# Fitting a nanobody to an ABM domain

How can a few loops complement acidic side chains, greasy patches and exposed backbone all at once? That was the problem posed by this site on an ABM domain-containing protein, where helices carrying Glu66, Glu75 and Leu88 lay beside strands carrying Trp7, Phe94 and Val95.

Target sequence: MPIARYWVVKTGGNEVTEDMVNVWKENFLDYAMQNGCLRGALVADDERIIAVSMWPDMAALEAVVESDHYSVIGEAVGASWGAGGIDLSEDIEFVCNGDVLAMMVPGGM

Starting nanobody: QVQLVETGGGSVQAGDSLTLSCAASERISRLLAMGWYRQVPGKEREPVAALKNFGNTTNYADSVEGRFTISRDNAKNTMYLRMSSLKPEDTAVYYCAARYVSDNSYPKDYWGQGTQVTVSS

The predicted pose of the binder on its target:
């Protein structure tokens, strides 16, 4: 059963910049996609950022988030977002893992 | 649930050094932040030092900056507070604290039981 993971983070009214998006993509998403992640997205409005990732199972997700490299990723993303006023240690609202009960993709892969 | 256990408190003379330890039941690399607070009887608990996992940032209270160093050892799953040039006004109960978010949850703060530090003139 595929797993979706959500990280919900408050912006505190701070702008989400292209640099913040690129650091998340180039550090977390690139690594995750090389290690079993099926897809991911970073979504934002004025109030929050939501990092979404999809995994084939909990074991695949755990292998990434428990890796030593994940801490290195956290430092890089945290420094970039922190420079923009978004403190990942303080501004997390909620973390969720859930079974993907339904999904459809155009064109199929 | 995160359990935190402080050790290393004791009585020392002004000018001495002392190192506090905080062992955690959860992997410290998974915590959002860890830190030290202190409390003098009759006063509110005050922050001393903090270490944030994202960005690997440390912060210190003005009264201890330059004298205290917070650090961690992920392999031993332990956070430390190295206190040097101790002063009588550093006398307090020192508490380890951590901020953690488990899956399908909101962030929560966890506290140790405290360890007494006494600095004599």
């Amino acid at each position: 059963m595929p797993i979706a993971r959500y990280w919900v983070v408050k912006t505190g009214g701070n702008e989400v910049t292209e640099d913040m998006v690129n650091v998340w993509k180039e550090n977390f998403l690139d690594y995750a996609m090389q290690n079993g992640c099926l897809r991911g997205a970073l979504v934002a409005d004025d109030e929050r950022i939501i990092a979404v990732s999809m995994w084939p199972d909990m074991a695949a997700l755990e292998a990434v988030v428990e890796s030593d490299h994940y801490s290195v990723i956290g430092e890089a993303v945290g420094a970039s977002w922190g420079a923009g006023g978004i403190d990942l240690s303080e501004d997390i609202e909620f973390v969720c893992n859930g079974d993907v009960l339904a999904m459809m993709v155009p064109g199929g892969m | 649930q995160v359990q935190l256990v402080e050790t290393g408190g004791g009585s020392v003379q002004a000018g001495d050094s002392l190192t506090l330890s905080c062992a955690a039941s959860e992997r410290i690399s998974r915590l959002l932040a860890m830190g030290w607070y202190r409390q003098v009887p009759g006063k509110e608990r005050e922050p001393v030092a903090a270490l944030k996992n994202f960005g690997n940032t440390t912060n210190y209270a003005d009264s201890v900056e330059g004298r205290f160093t917070i650090s961690r050892d992920n392999a031993k799953n332990t956070m430390y507070l190295r206190m040097s040039s101790l002063k009588p006004e550093d006398t307090a109960v020192y508490y380890c604290a951590a901020r953690y978010v488990s899956d399908n949850s909101y962030p929560k703060d966890y506290w140790g039981q405290g360890t007494q530090v006494t600095v004599s003139s």

All structures were predicted, and each effect came from comparing modelled interfaces rather than from measurement. Numbering runs sequentially along each chain, without an antibody scheme. Swapped residues always belong to the binder, and the partners they touch to the target.

## The loops around the target's Ser89 and Val95

The first candidate swapped Ile28 to Val, Leu32 to Tyr and Asn56 to Gly. Ile28 had no steady partner, Leu32 touched Ser89 and Ile92, and Asn56 rested against Glu75. Together, the swaps were predicted to strengthen binding, and this became the running best. Tyr32 added a hydrogen bond to Trp7 and packing against Leu88, while Val28 and Gly56 made no steady contact. The ring's longer reach may have helped, though no swap was tested alone.

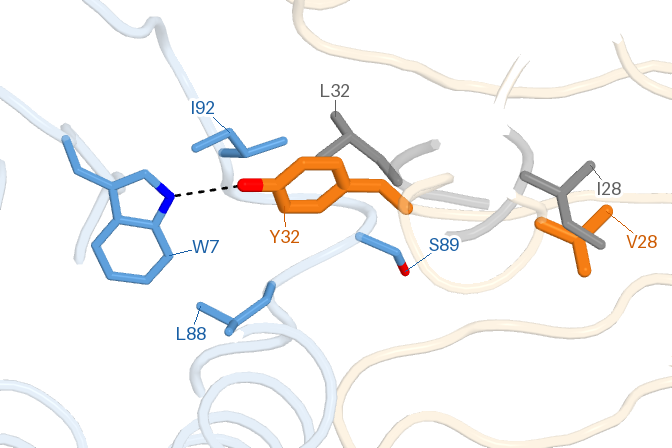
Leu32 to Tyr and Ile28 to Val with target Trp7, Leu88, Ser89 and Ile92, showing old side chains in gray, new ones in orange and target residues in blue. Throughout, dashed lines are the polar contacts of just the one model drawn; the text goes by what most predictions agree on, which may be fewer bonds.

Next came Asn104 to Ala and Tyr106 to Val in CDR3. Asn104 hydrogen-bonded to the backbones of Val95 and Asn97, and Tyr106 lay against Phe94. Predicted binding weakened sharply. Ala104 kept only the Val95 bond and Val106 merely grazed the strand, suggesting that backbone pairing needed side-chain support.

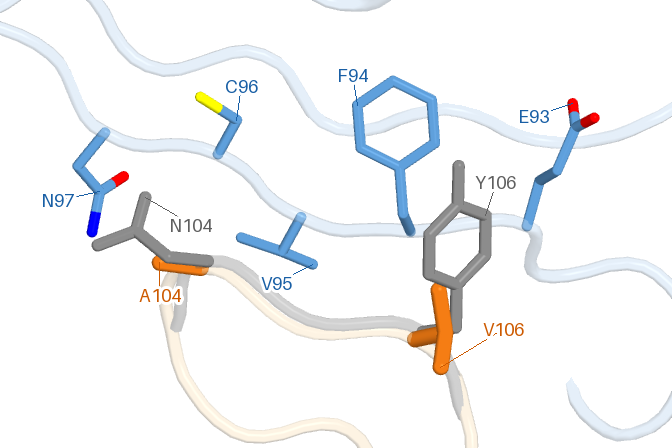
Asn104 to Ala and Tyr106 to Val along target Glu93 to Asn97.

## CDR2 and its neighbours

Another candidate changed Phe54 to Arg and Ser102 to Tyr. Phe54 sat against Gly74 and Leu88, its backbone bonded to Glu75, while Ser102 only brushed Val95. This was a far poorer predicted binder. No reliable pose emerged, but a charged group may have suited the ring's nonpolar seat badly.

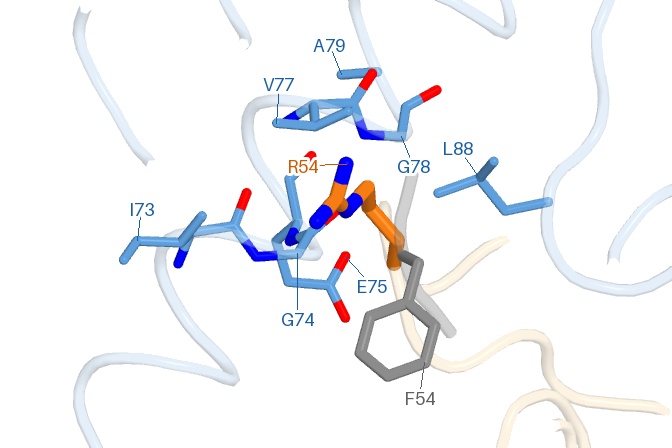
Phe54 to Arg, overlaid on the earlier pose, near target Gly74, Glu75 and Leu88.

Phe54 to Leu was then paired with Val101 to Ile, whose valine touched Ile92 and Val95. The pair was predicted to weaken binding greatly. Both replacements kept their packing partners, but position 54's backbone bond moved from Glu75 to Ser89, and binder Arg27 lost Glu66. Shape may have mattered beyond simple greasiness.

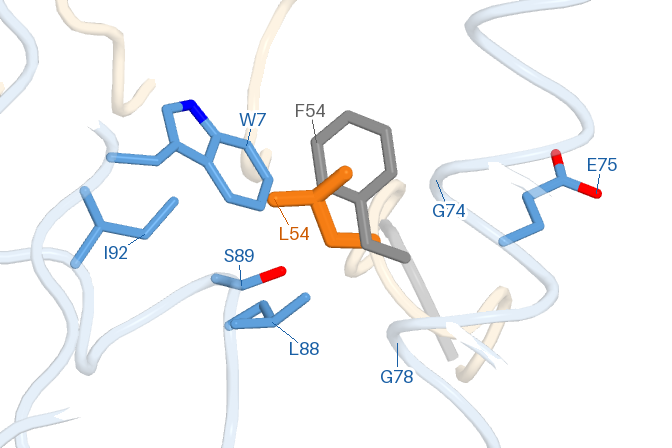
Phe54 to Leu beside target Gly74, Glu75, Leu88 and Ser89.

## CDR1 and the acidic surface

The next swaps were Ser29 to Thr, Arg30 to Tyr and Lys52 to Leu. Ser29 hydrogen-bonded to Ser71, Arg30 formed a salt bridge with Glu66, and Lys52 bridged Asp87 and Glu90. The result was a much poorer predicted binder, with no dependable pose. Removing positive charges that faced acids was a plausible cause.

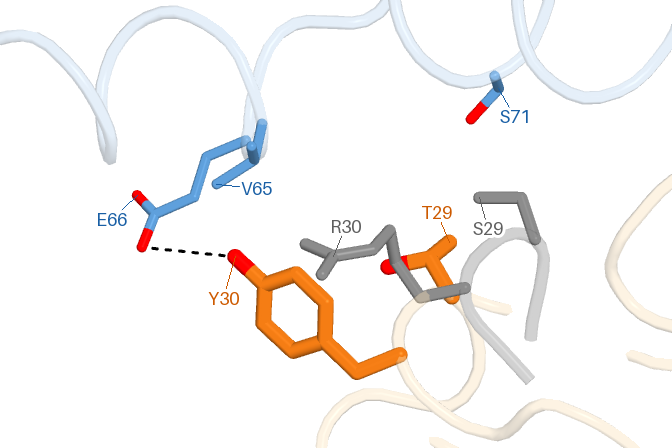
Arg30 to Tyr and Ser29 to Thr near target Val65, Glu66 and Ser71.

Tyr32 to Gln and Val101 to Gly altered two residues that shared the target's Ile92. Modelled binding was far weaker. The complex could not be placed confidently, perhaps because so much nonpolar surface had gone.

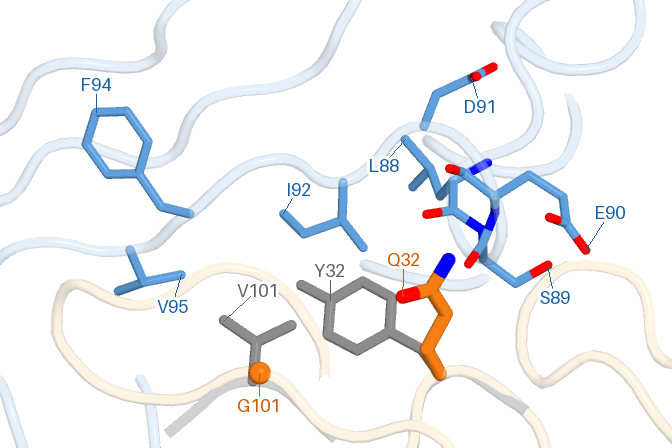
Tyr32 to Gln and Val101 to Gly, overlaid on the earlier pose, near target Leu88, Ile92 and Val95.

One candidate combined Tyr32 to Leu, Gly56 to Asn and Ser102 to Gly. Of the old residues, only Tyr32 engaged the target appreciably. These swaps were predicted to weaken binding. Asn56 regained Glu75, but Leu32 reached neither Trp7 nor Leu88, and binder Arg27 lost Asp68. Undoing much of the first candidate probably surrendered its advantage.

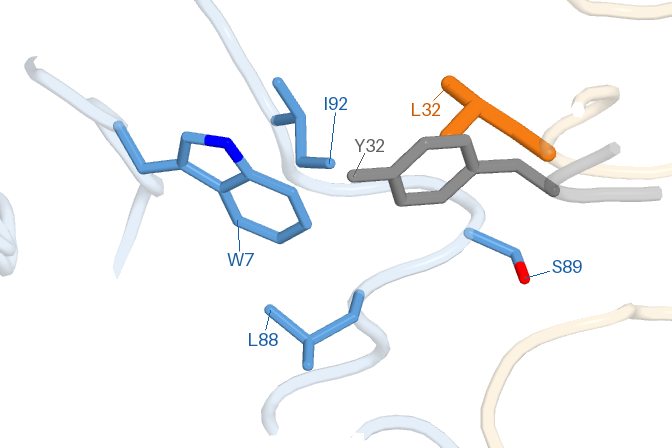
Tyr32 to Leu among target Trp7, Leu88, Ser89 and Ile92.

Tyr32 to Leu appeared again with Tyr106 to Arg, replacing the rings that touched Trp7 and Phe94, respectively. Predicted binding was essentially unchanged, and the running best stayed. Leu32 again missed Trp7 and Arg106 only skimmed the strand, although binder Val101 now reached Trp7. The contacts did not fully explain this tolerance, but neither tyrosine appeared indispensable.

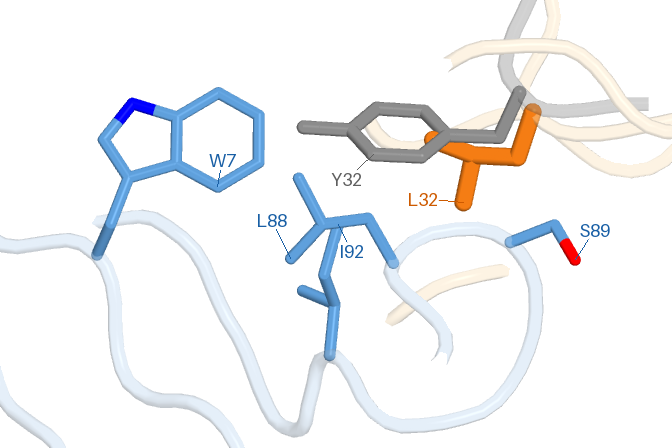
Tyr32 to Leu with target Trp7, Leu88, Ser89 and Ile92.

## Position 103 and the surrounding loops

Met34 to Leu came with Asp103 to Glu. Met34 had no steady target contact, whereas Asp103 formed a salt bridge with Arg5 and a hydrogen bond with Asn97. This candidate was a better predicted binder and became the running best. Glu103 kept both interactions, and Leu34 remained outside the interface. The longer acid may have reached more comfortably, or Leu34 may have acted indirectly; the contacts did not say.

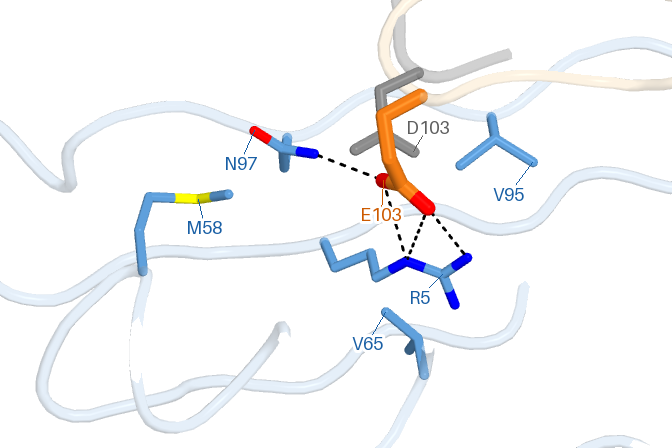
Asp103 to Glu near target Arg5 and Asn97.

From there came Arg27 to Lys, Phe54 to Leu and Glu103 to Leu. Arg27 bridged Glu66 and Asp68, Phe54 covered Gly74, Glu75 and Leu88, and Glu103 paired with Arg5. A large loss of binding was predicted. Lys27 scarcely reached Asp68, Leu54 lost Glu75, Leu103 could not bridge Arg5, and binder Tyr32 lost Trp7. Several anchors seemed to have loosened together.

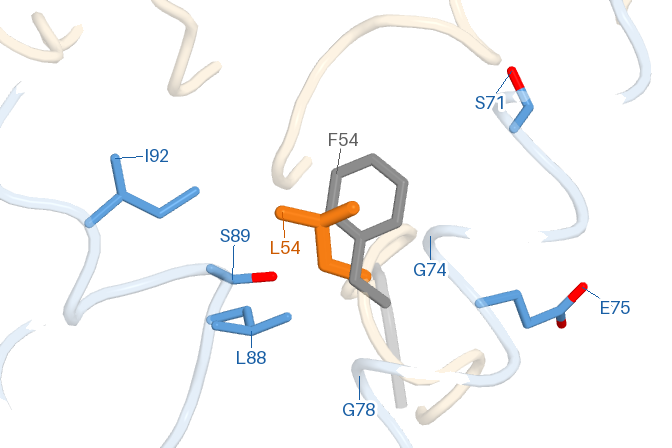
Phe54 to Leu near target Gly74, Glu75 and Leu88.

Tyr32 to Trp, Phe54 to Ile and Ser102 to Thr changed both rings that met Leu88, plus the serine brushing Val95. They were predicted to weaken binding severely. No trustworthy pose resulted, so a steric mismatch from the larger ring or branched side chains remained a guess.

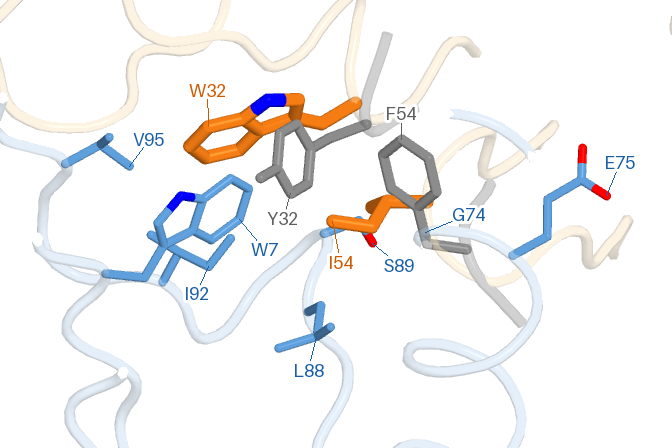
Phe54 to Ile and Tyr32 to Trp around target Trp7, Gly74, Leu88 and Ile92.

Then came Arg27 to Tyr and Ser105 to Tyr. Arg27 held Glu66 and Asp68, and Ser105 paired backbone to backbone with Val95. Here was a much poorer predicted binder, lacking a convincing pose. Lost charge, crowding at the strand, or both could have been responsible.

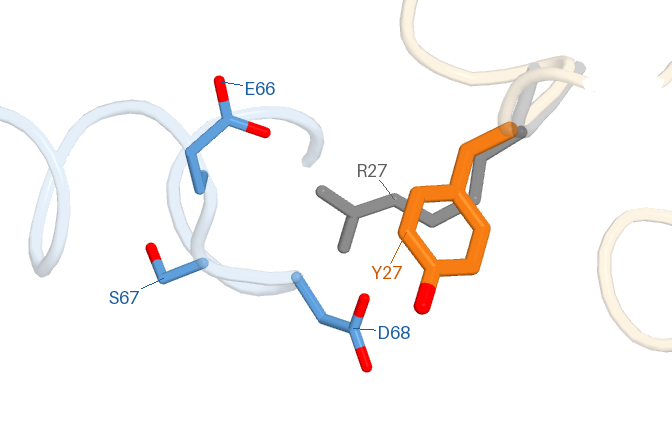
Arg27 to Tyr, overlaid on the earlier pose, beside target Glu66, Ser67 and Asp68.

Leu31 to Phe joined Tyr32 to Leu and Glu103 to Asp. Leu31 had no steady partner, Tyr32 bonded to Trp7, and Glu103 engaged Arg5 and Asn97. Binding was predicted to weaken. Phe31 found no partner and Asp103 kept both of its own, but Leu32 lost Trp7 and Leu88, and binder Arg99 lost Ser89. Small losses may have accumulated.

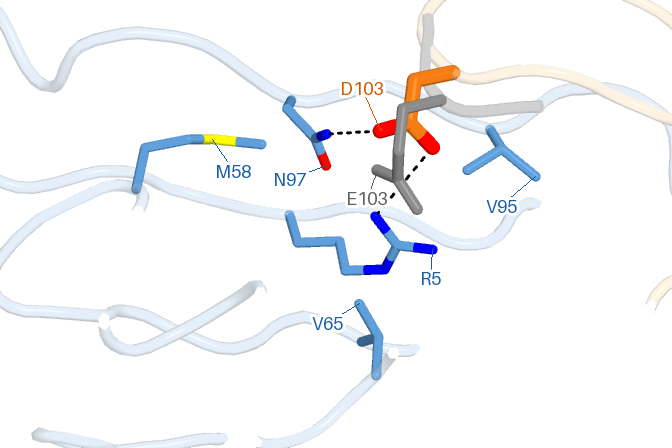
Glu103 to Asp beside target Arg5 and Asn97.

Arg27 to Lys, Phe54 to Gly and Glu103 to Tyr revisited the contacts with Glu66, Leu88 and Arg5, respectively. The combination was a far poorer predicted binder. Lys27 kept only a bond to Glu66's backbone, Gly54 hardly met the helix, and Tyr103 bonded to Glu66 instead of Arg5. That new bond apparently could not repay the lost packing and salt bridges.

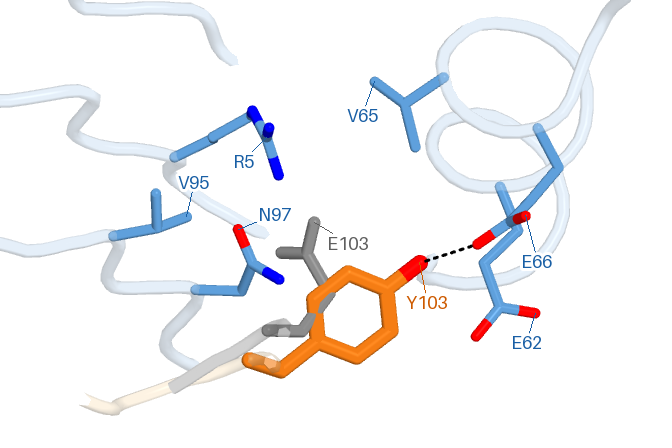
Glu103 to Tyr among target Arg5, Glu66 and Asn97.

## The helices and the strand edge

A further candidate carried Arg30 to Val, Phe54 to Tyr and Ser105 to Val, at residues touching Glu66, Leu88 and Val95, respectively. Predicted binding fell steeply. With no credible pose, the lost charge and the branching beside the strand were only suspects.

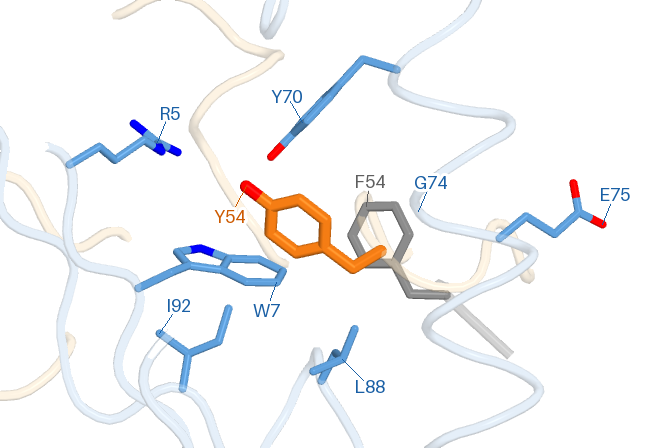
Phe54 to Tyr near target Trp7, Gly74, Glu75 and Leu88.

In CDR3, Glu103 to Tyr accompanied Tyr106 to Gly and Pro107 to Val. Glu103 bridged Arg5, Tyr106 touched Phe94, and Pro107 rested on Ile92 and Glu93. These swaps were predicted to weaken binding substantially. Tyr103 settled against Met58, Glu62, Val65 and Glu66, and Val107 met Ile92 and Phe94, but Gly106 lost Phe94 and binder Asn104 lost its backbone bond to Val95. The loop had probably shifted at the expense of strand pairing.

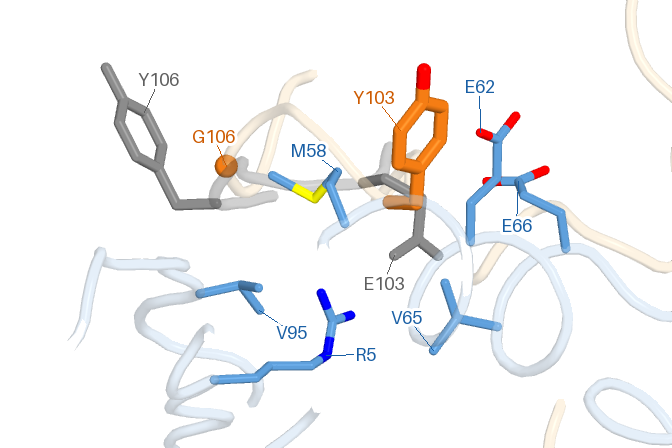
Glu103 to Tyr and Tyr106 to Gly, with the old binder overlaid on the new pose, near target Arg5, Met58, Glu66 and Val95.

Arg30 to Ala, Phe54 to Tyr and Ser102 to Gly replaced the bridge to Glu66, the ring on Leu88 and a light touch on Val95. The candidate was a poorer predicted binder. Tyr54 preserved most of the ring's contacts, but Ala30 had none, and binder Arg27 and Arg72 lost their salt bridges. Weaker charge pairing was a likely contributor.

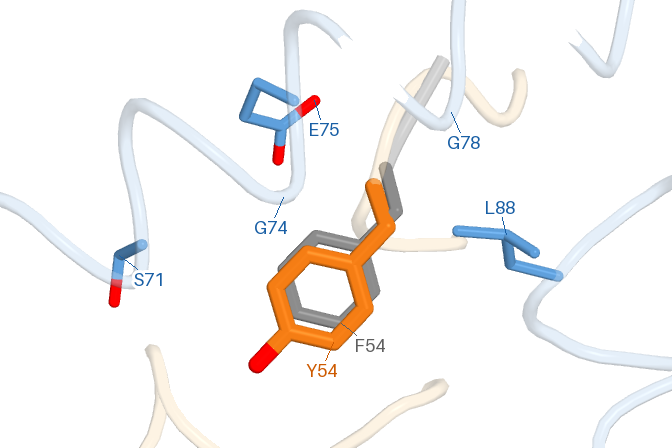
Phe54 to Tyr beside target Gly74, Glu75 and Leu88.

## What the target wanted

The overall best carried Ile28 to Val, Leu32 to Tyr, Met34 to Leu, Asn56 to Gly and Asp103 to Glu. It was a far better predicted binder than the start, with a moderately confident interface.

Final nanobody: QVQLVETGGGSVQAGDSLTLSCAASERVSRLYALGWYRQVPGKEREPVAALKNFGGTTNYADSVEGRFTISRDNAKNTMYLRMSSLKPEDTAVYYCAARYVSENSYPKDYWGQGTQVTVSS

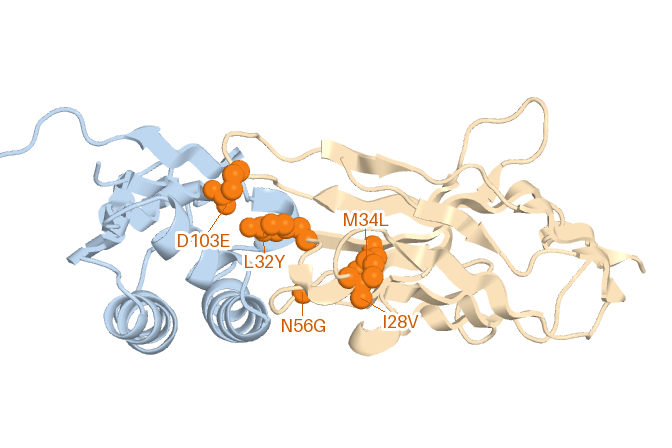
The final complex, with the target pale blue, the binder pale orange and side chains differing from the start as orange spheres.

The predictions favored positive charges facing the target's acids: binder Arg27 and Arg30 at Glu66, Lys52 at Asp87 and Glu90, and framework Arg72 at Glu75. They favored an acid at binder position 103 for the target's Arg5, with glutamate in the best design.

For packing, they favored binder Phe54 against Gly74 and Leu88, Val101 against Ile92 and Val95, and, less strictly, Tyr32 reaching Trp7. Binder Asn104 and Ser105 paired with the target's backbone at Val95, flanked by Tyr106 and Pro107.

Because swaps always came in groups, these preferences remained inferences. Still, the predictions argued against removing the charged anchors, replacing Phe54, enlarging Ser105, or trading strand pairing for new contacts elsewhere.